# Fitting a minibinder to a DsrE/DsrF-like protein

A lone tyrosine stands on a strand in the binding site of our target, a DsrE/DsrF-like family protein from Thermodesulfobacteriales. The rest of the site is largely helical and mixes hydrophobic side chains with charged ones.

The target sequence: MALKLLLHVPDAARYKVALNMGINFLKTRKEGETLTARVLVNAQGITVLLEDDSQADEKRKLFMELGGEIYFCENAMKAFDVPKEKVPAGCFTVPAGIRALVEWQEEGFRYVRA

The starting minibinder, 68 residues with two helices joined by a loop: MENLEEMTIEELKELLIKMMYELDEKFAEMVANGFDGALFKEFAELLEKFEKVLEVREEKKAEAAAAQ

A model of the two together, with the target as the first chain:
Amino acid sequence: MALKLLLHVPDAARYKVALNMGINFLKTRKEGETLTARVLVNAQGITVLLEDDSQADEKRKLFMELGGEIYFCENAMKAFDVPKEKVPAGCFTVPAGIRALVEWQEEGFRYVRA
Amino acid sequence: MENLEEMTIEELKELLIKMMYELDEKFAEMVANGFDGALFKEFAELLEKFEKVLEVREEKKAEAAAAQ
Repeated sequence: MALKLLLHVPDAARYKVALNMGINFLKTRKEGETLTARVLVNAQGITVLLEDDSQADEKRKLFMELGGEIYFCENAMKAFDVPKEKVPAGCFTVPAGIRALVEWQEEGFRYVRA
Repeated sequence: MENLEEMTIEELKELLIKMMYELDEKFAEMVANGFDGALFKEFAELLEKFEKVLEVREEKKAEAAAAQ
């Protein structure tokens, strides 16, 4: 059985909650299951990249260690003046986050607005 | 027709934030209506306009940096 979770973070205040949701989801993996989890950060949510938040850093690393993927919207980074160098190692970017949200749902991801 | 080249970097930022709200509203409409092709085209056209505004702002920022 394959389950695909897409967690949308348009608000910086929800970033850690979204990471916790992804962590909890990935920890429910049963034998023979494939679980995929993506976090997509856009809009005002992109400002997490400018924050010095050790709890968020620890949750990000754990989520990634469990196989989770985090994507940051390049358009949002430009609009909020966030340098590309702020993207943590191992994370990804997409040109237009809201387009990715549409396309990934067509690929079978179940959408959750965190 | 407003000329984007005459807008300041801060005015363009405010416009981009407003357009992000409009894109979110269109996205929510697509979720409600099942992502049909006509609605997706409207969304893609709005996104293209947003990206043109963003491009103009990035050019202005580069011009301001080069004028140092």

Every structure and binding effect here is inferred by computation, and none is measured. Each design is made from the best one so far, called the template, and judged against it.

## 1. K61L

What happens when K61L puts leucine near the end of the binder's second helix? The design ranks about the same, and the template stays. Lys61 forms a salt bridge with target Asp81, which leucine only grazes. That bridge seems dispensable, perhaps because binder Lys13 and Arg57 also pair with the aspartate.

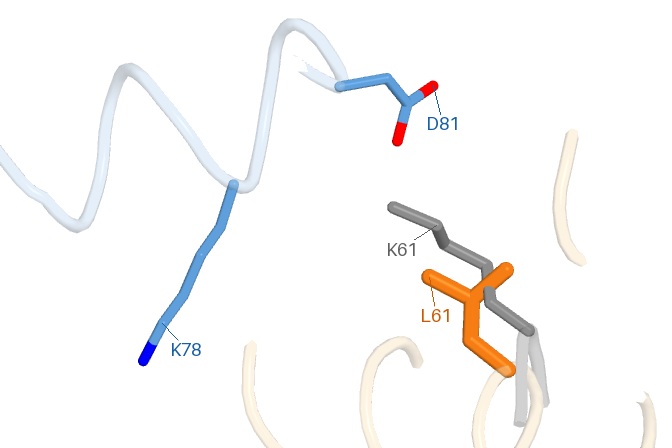
K61L, with the old side chain gray, the new one orange, and target Lys78 and Asp81 blue. Here and below, any dashes link polar atoms that lie close in one sampled model; some don't hold up in repeat predictions, and the text doesn't count them.

## 2. A28E + F35L

How does A28E + F35L fare, changing the first helix and the loop together? It outperforms the template in silico, and both changes are carried forward. Ala28 has no steady partner, whereas Glu28 hydrogen-bonds to target Tyr111 and lies against target Arg113 in a salt bridge. Leu35 trades the phenylalanine's contacts with target Val102 and Gln105 for Glu106. The new polar pairing is a plausible cause, but neither change is tested alone.

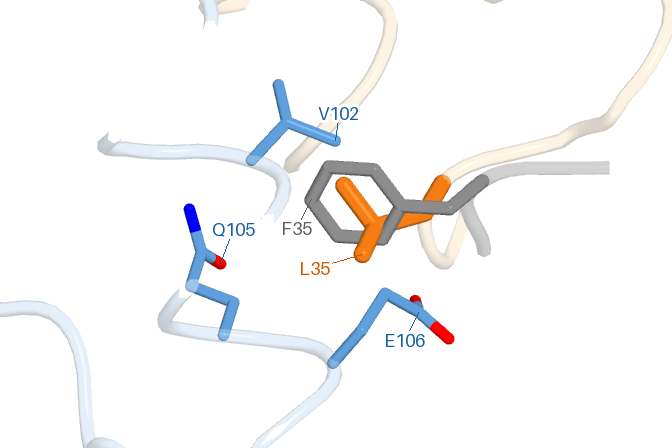
F35L beside target Val102, Gln105 and Glu106.

## 3. E58D

Does it matter if E58D shortens an acid in the second helix by one carbon? Predicted affinity is far lower. Glu58 rests against target Lys78, and Asp58 forms a salt bridge with it. Elsewhere, however, binder Leu16, Phe43 and Glu51 lose their respective contacts with target Ala79, Val102 and Asn75. The shorter acid may reach its partner only by shifting the binder.

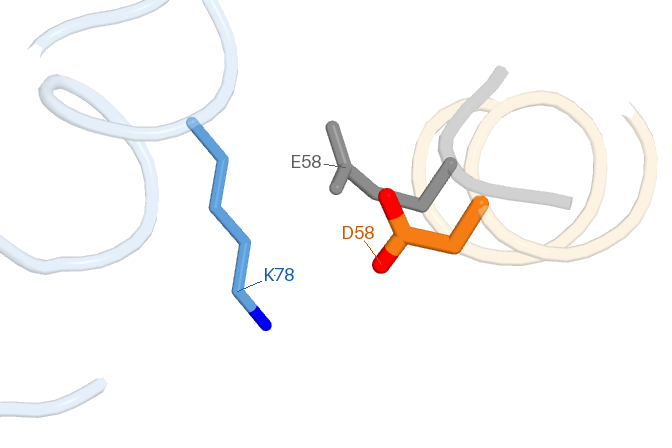
E58D with target Lys78.

## 4. F40K

What if F40K swaps an aromatic ring in the second helix for a positive charge? The calculation favors this design, which becomes the template. Phe40 touches target Val102, while Lys40 forms a salt bridge with target Glu106. Binder Met20 gains contact with target Ala79, and binder Leu35 leaves Glu106. Lysine's hydrocarbon stem and charged tip probably suit this border between hydrophobic and acidic surface.

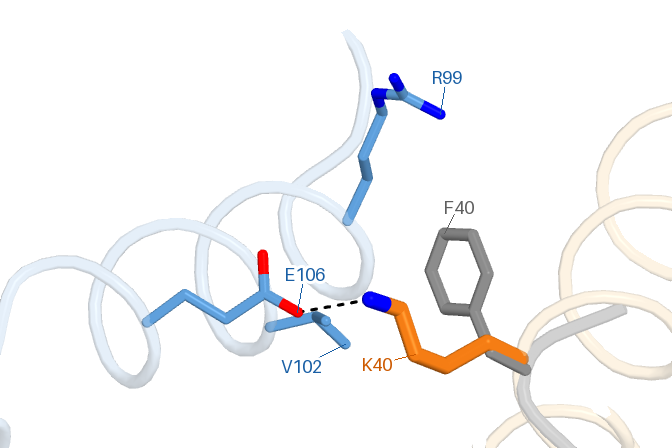
F40K near target Arg99, Val102 and Glu106.

## 5. F27L + R57L

Where does F27L + R57L land, with a new leucine in each helix? It ranks far worse. Leu27 keeps the ring's contacts with target Ile98, Leu101 and Tyr111 but misses Val102. Leu57 gives up arginine's salt bridge to target Asp81 and its hydrogen bond to the backbone of target Lys78. Binder Glu51 also loses its bond to target Asn75, amid other rearrangements. Either change, or both, could be responsible.

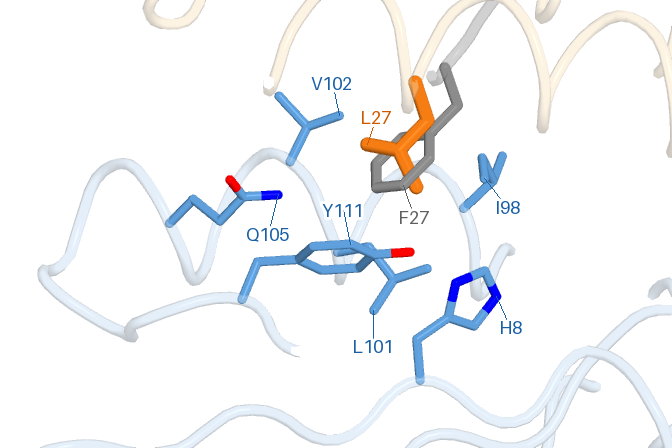
F27L among target His8, Ile98, Leu101, Val102, Gln105 and Tyr111.

## 6. L16Y

What does a larger side chain do in the first helix, as in L16Y? It is expected to hurt badly. Tyr16 touches target Ala79, as leucine does, and adds a hydrogen bond to its backbone. Yet binder Lys13, Ile17 and Met20 part from target Asp81, Phe80 and Ala76, respectively. The ring may wedge this stretch of helix away, costing more than the new bond returns.

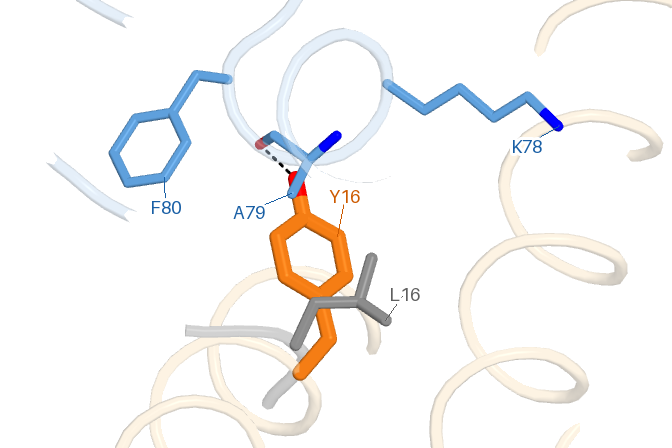
L16Y alongside target Lys78, Ala79 and Phe80.

## 7. L54A

And a smaller side chain in the second helix, as in L54A? The calculation strongly disfavors it. Leu54 nestles against target Asn75, Lys78 and Ala79, whereas alanine makes no lasting contact. Binder Met20 also loses Ala79, and binder Glu58 loses Lys78. Leucine's bulk apparently fills space against the target helix that a methyl group leaves empty.

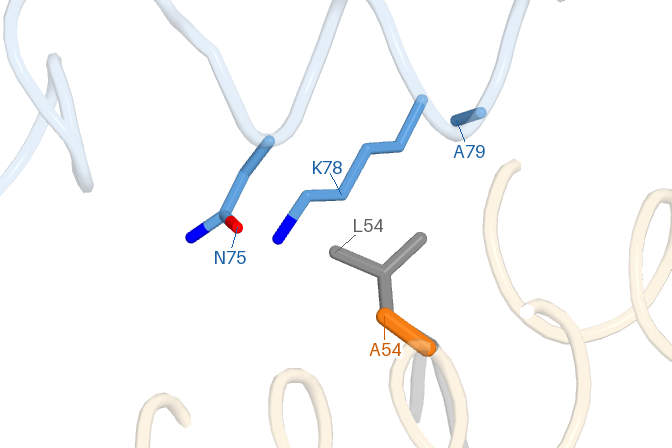
L54A with target Asn75, Lys78 and Ala79.

## 8. F27V

What comes of F27V, which exchanges a ring for a short, branched side chain? It underperforms in silico by a wide margin. Phe27 spans target Ile98, Leu101, Val102 and Tyr111, while valine reaches only Ile98. Binder Leu23, Met30 and Val31 pick up contacts on that patch, but binder Lys13 loses its bridge to target Asp81. The neighbors seem unable to replace a broad, well-seated ring.

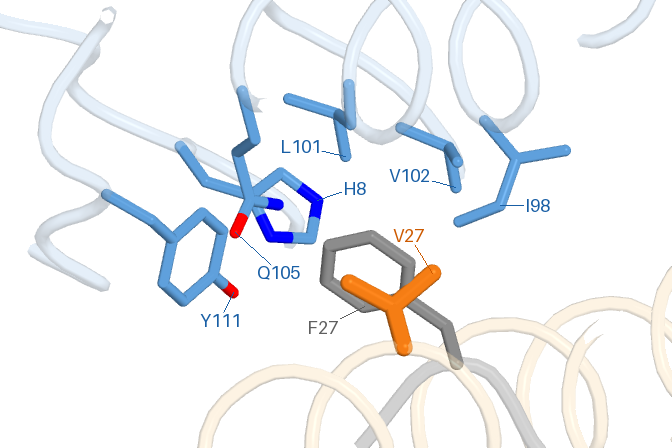
F27V with target His8, Ile98, Leu101, Val102, Gln105 and Tyr111.

## 9. F43L

How about F43L, which removes a ring from the second helix? Predicted affinity is higher, and the change joins the template. Phe43 meets target Ile98, Arg99 and Val102, and leucine keeps just Ile98. In return, binder Phe27 reaches target His8, while binder Met30 and Val31 settle against target Val102 and Tyr111. A slimmer residue here may let the first helix sit closer.

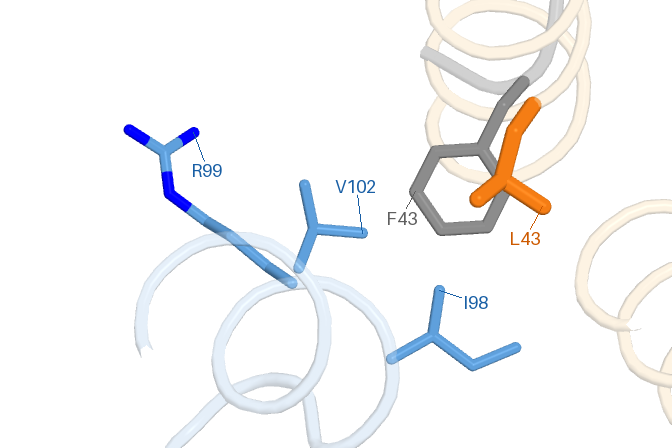
F43L beside target Ile98, Arg99 and Val102.

## 10. E14A + F50Y

What follows when E14A + F50Y removes a charge from the first helix and adds a hydroxyl to the second? The ranking hardly moves, and neither change is kept. Binder position 14 has no steady target contact as either glutamate or alanine. Tyr50 leans on target Asn75 just as Phe50 does, which fits the level result.

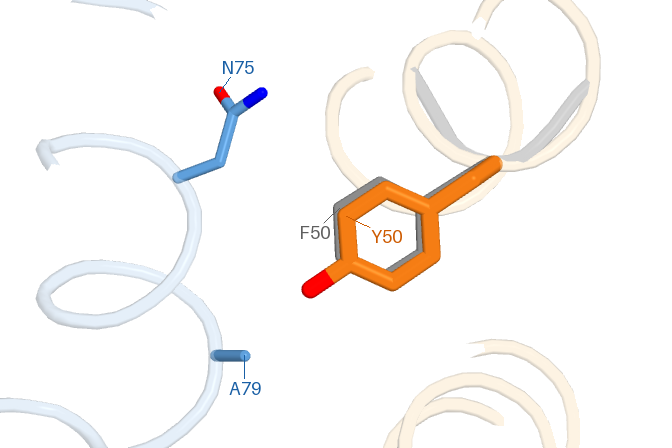
F50Y near target Asn75 and Ala79.

## 11. R57Q

What is the effect of R57Q, which stays polar but drops the charge? The design ranks worse. Arg57 holds both the backbone of target Lys78 and the carboxylate of target Asp81, while the shorter glutamine merely brushes Lys78. Binder Leu54 and Glu58 also lose touch with target Ala79 and Lys78, respectively. Arginine's reach and charge probably help secure this end of the helix.

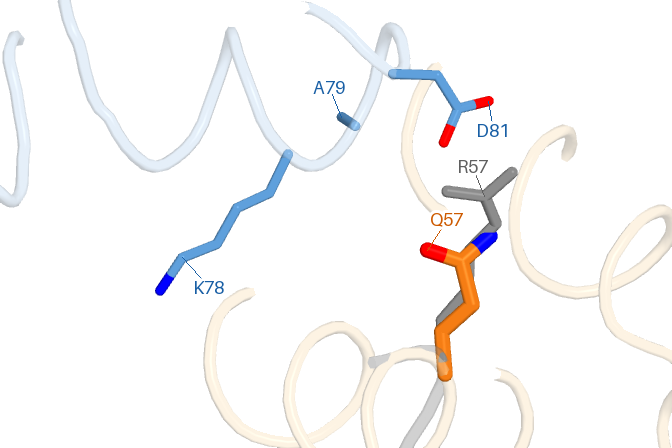
R57Q with target Lys78, Ala79 and Asp81.

## 12. F50Y

How does F50Y behave on its own? Predicted affinity is about unchanged, so the template stands. Either ring lies against target Asn75, and the hydroxyl finds no new partner. Binder Lys13, Ile17 and Met20 lose the same contacts as in design 6, this time without a clear penalty, so those losses alone cannot explain the earlier result.

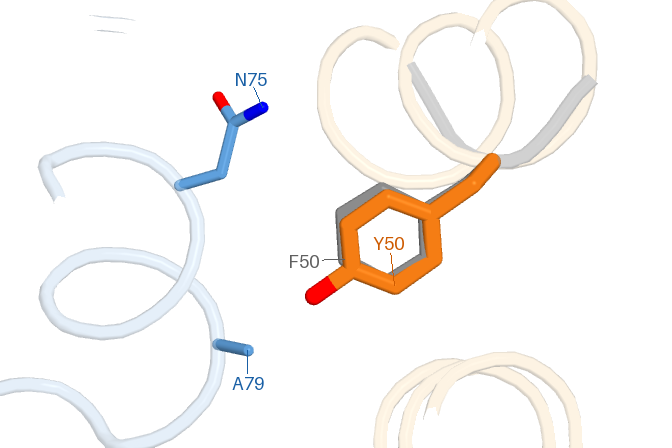
F50Y alongside target Asn75 and Ala79.

## 13. L16R

What if L16R brings a long, charged side chain into the first helix? This design is heavily disfavored by the calculation. Leu16 sits against target Ala79, but the arginine variant cannot be placed reliably on the target, so its contacts are unknown. A bulky cation may fit poorly opposite a small, nonpolar residue.

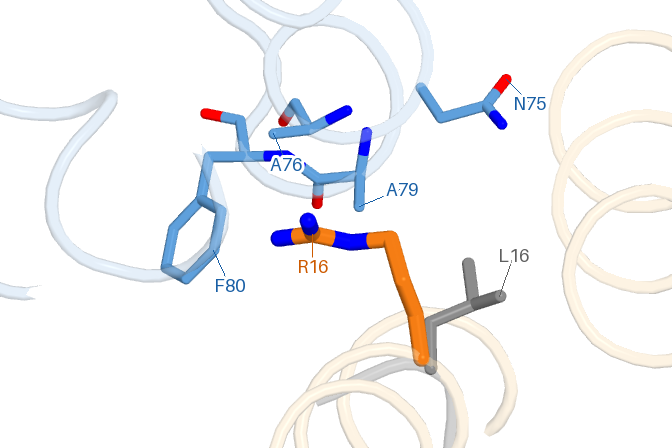
L16R laid onto the template's pose, with target Asn75, Ala76, Ala79 and Phe80.

## 14. L16A

And if L16A shrinks the same position? It ranks about level with the template, which keeps its leucine. Alanine only skims target Ala79, so leucine's fuller contact appears to contribute little. Taken with tyrosine and arginine, this suggests a position where avoiding large or polar side chains matters more than making contact.

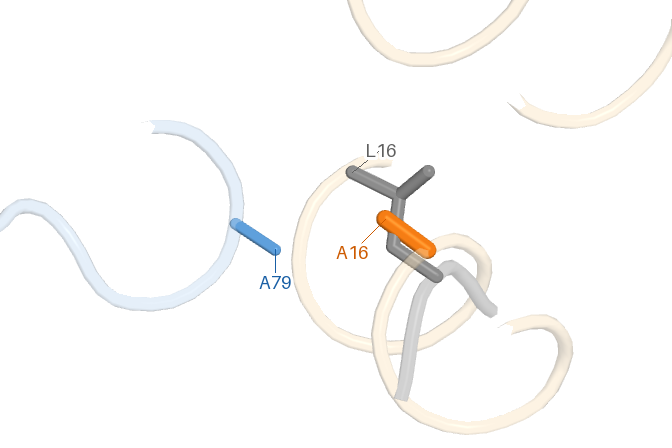
L16A beside target Ala79.

## 15. M20L + V31S

What do the first-helix changes M20L + V31S do together? They underperform the template in silico. Flexible Met20 lies among target Ala43, Ala76, Ala79 and Phe80, whereas branched leucine retains only Ala43 and Phe80. Ser31 touches target Arg113 in place of valine's partner, Tyr111. Binder Phe27 slips off target Leu101, Val102 and Tyr111 and meets Pro10. That displacement may be the cost, though it cannot be assigned to either change.

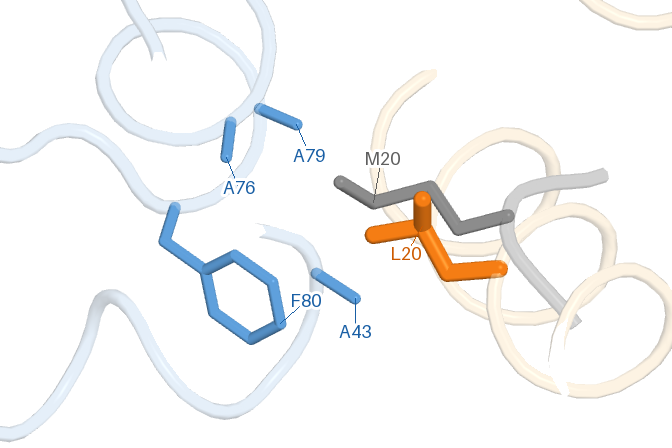
M20L among target Ala43, Ala76, Ala79 and Phe80.

## 16. E51Q + K61H

How does E51Q + K61H compare, replacing two charged residues of the second helix? Its predicted affinity is lower. Gln51 preserves glutamate's hydrogen bond to target Asn75, but His61 scarcely reaches lysine's salt-bridge partner, target Asp81. Binder Leu54 also loses target Ala79. Since giving up the same bridge makes little difference in design 1, the contacts leave the cause unsettled.

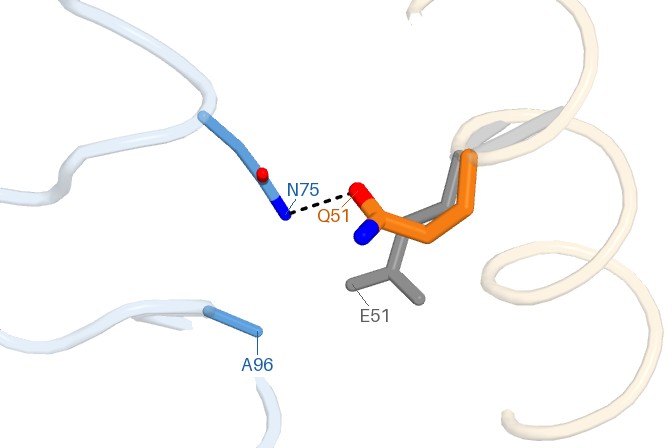
E51Q with target Asn75 and Ala96.

## 17. K52A

What does K52A do, trimming a lysine from the second helix? The calculation shows no real preference, and the template is retained. Neither lysine nor alanine engages the target steadily at this position, so the interface is probably indifferent to the swap.

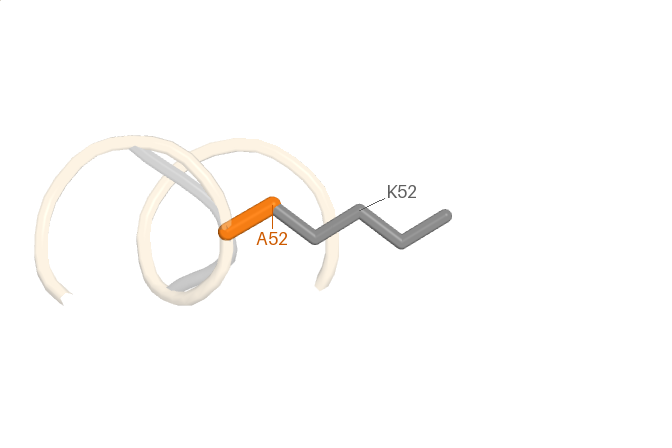
K52A, with no target residue close enough to draw.

## What the target wants

Design 9 is the best overall, carrying A28E + F35L + F40K + F43L. It ranks far better than the start, and its interface is predicted with confidence.

Its sequence: MENLEEMTIEELKELLIKMMYELDEKFEEMVANGLDGALKKELAELLEKFEKVLEVREEKKAEAAAAQ

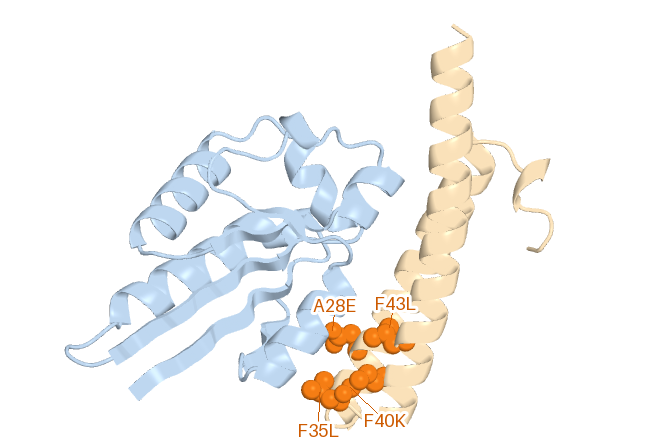
The final complex, with the target pale blue, the binder pale orange, and side chains that differ from the start as orange spheres.

The predictions favor a hydrophobic center with carefully matched sizes. A broad ring at binder position 27 covers the target patch around Ile98, Val102 and Tyr111, while leucine is preferred to phenylalanine at binder position 43. Binder Leu54 supplies bulk against target Asn75, Lys78 and Ala79. Binder Met20 and Val31 seem worth keeping, although they are tested only together.

Around that center, the predictions favor long, charged binder side chains: Arg57 for target Asp81 and the Lys78 backbone, Lys40 for target Glu106, and glutamate over aspartate at position 58. Binder Glu28, facing target Tyr111 and Arg113, is favored in company with Leu35 in the binder's loop.

Tyrosine or arginine at binder position 16 is expected to hurt, as is trimming Phe27, Leu54 or Arg57. An added hydrogen bond or salt bridge does not ensure higher predicted affinity, so each change is best judged by how the whole interface responds.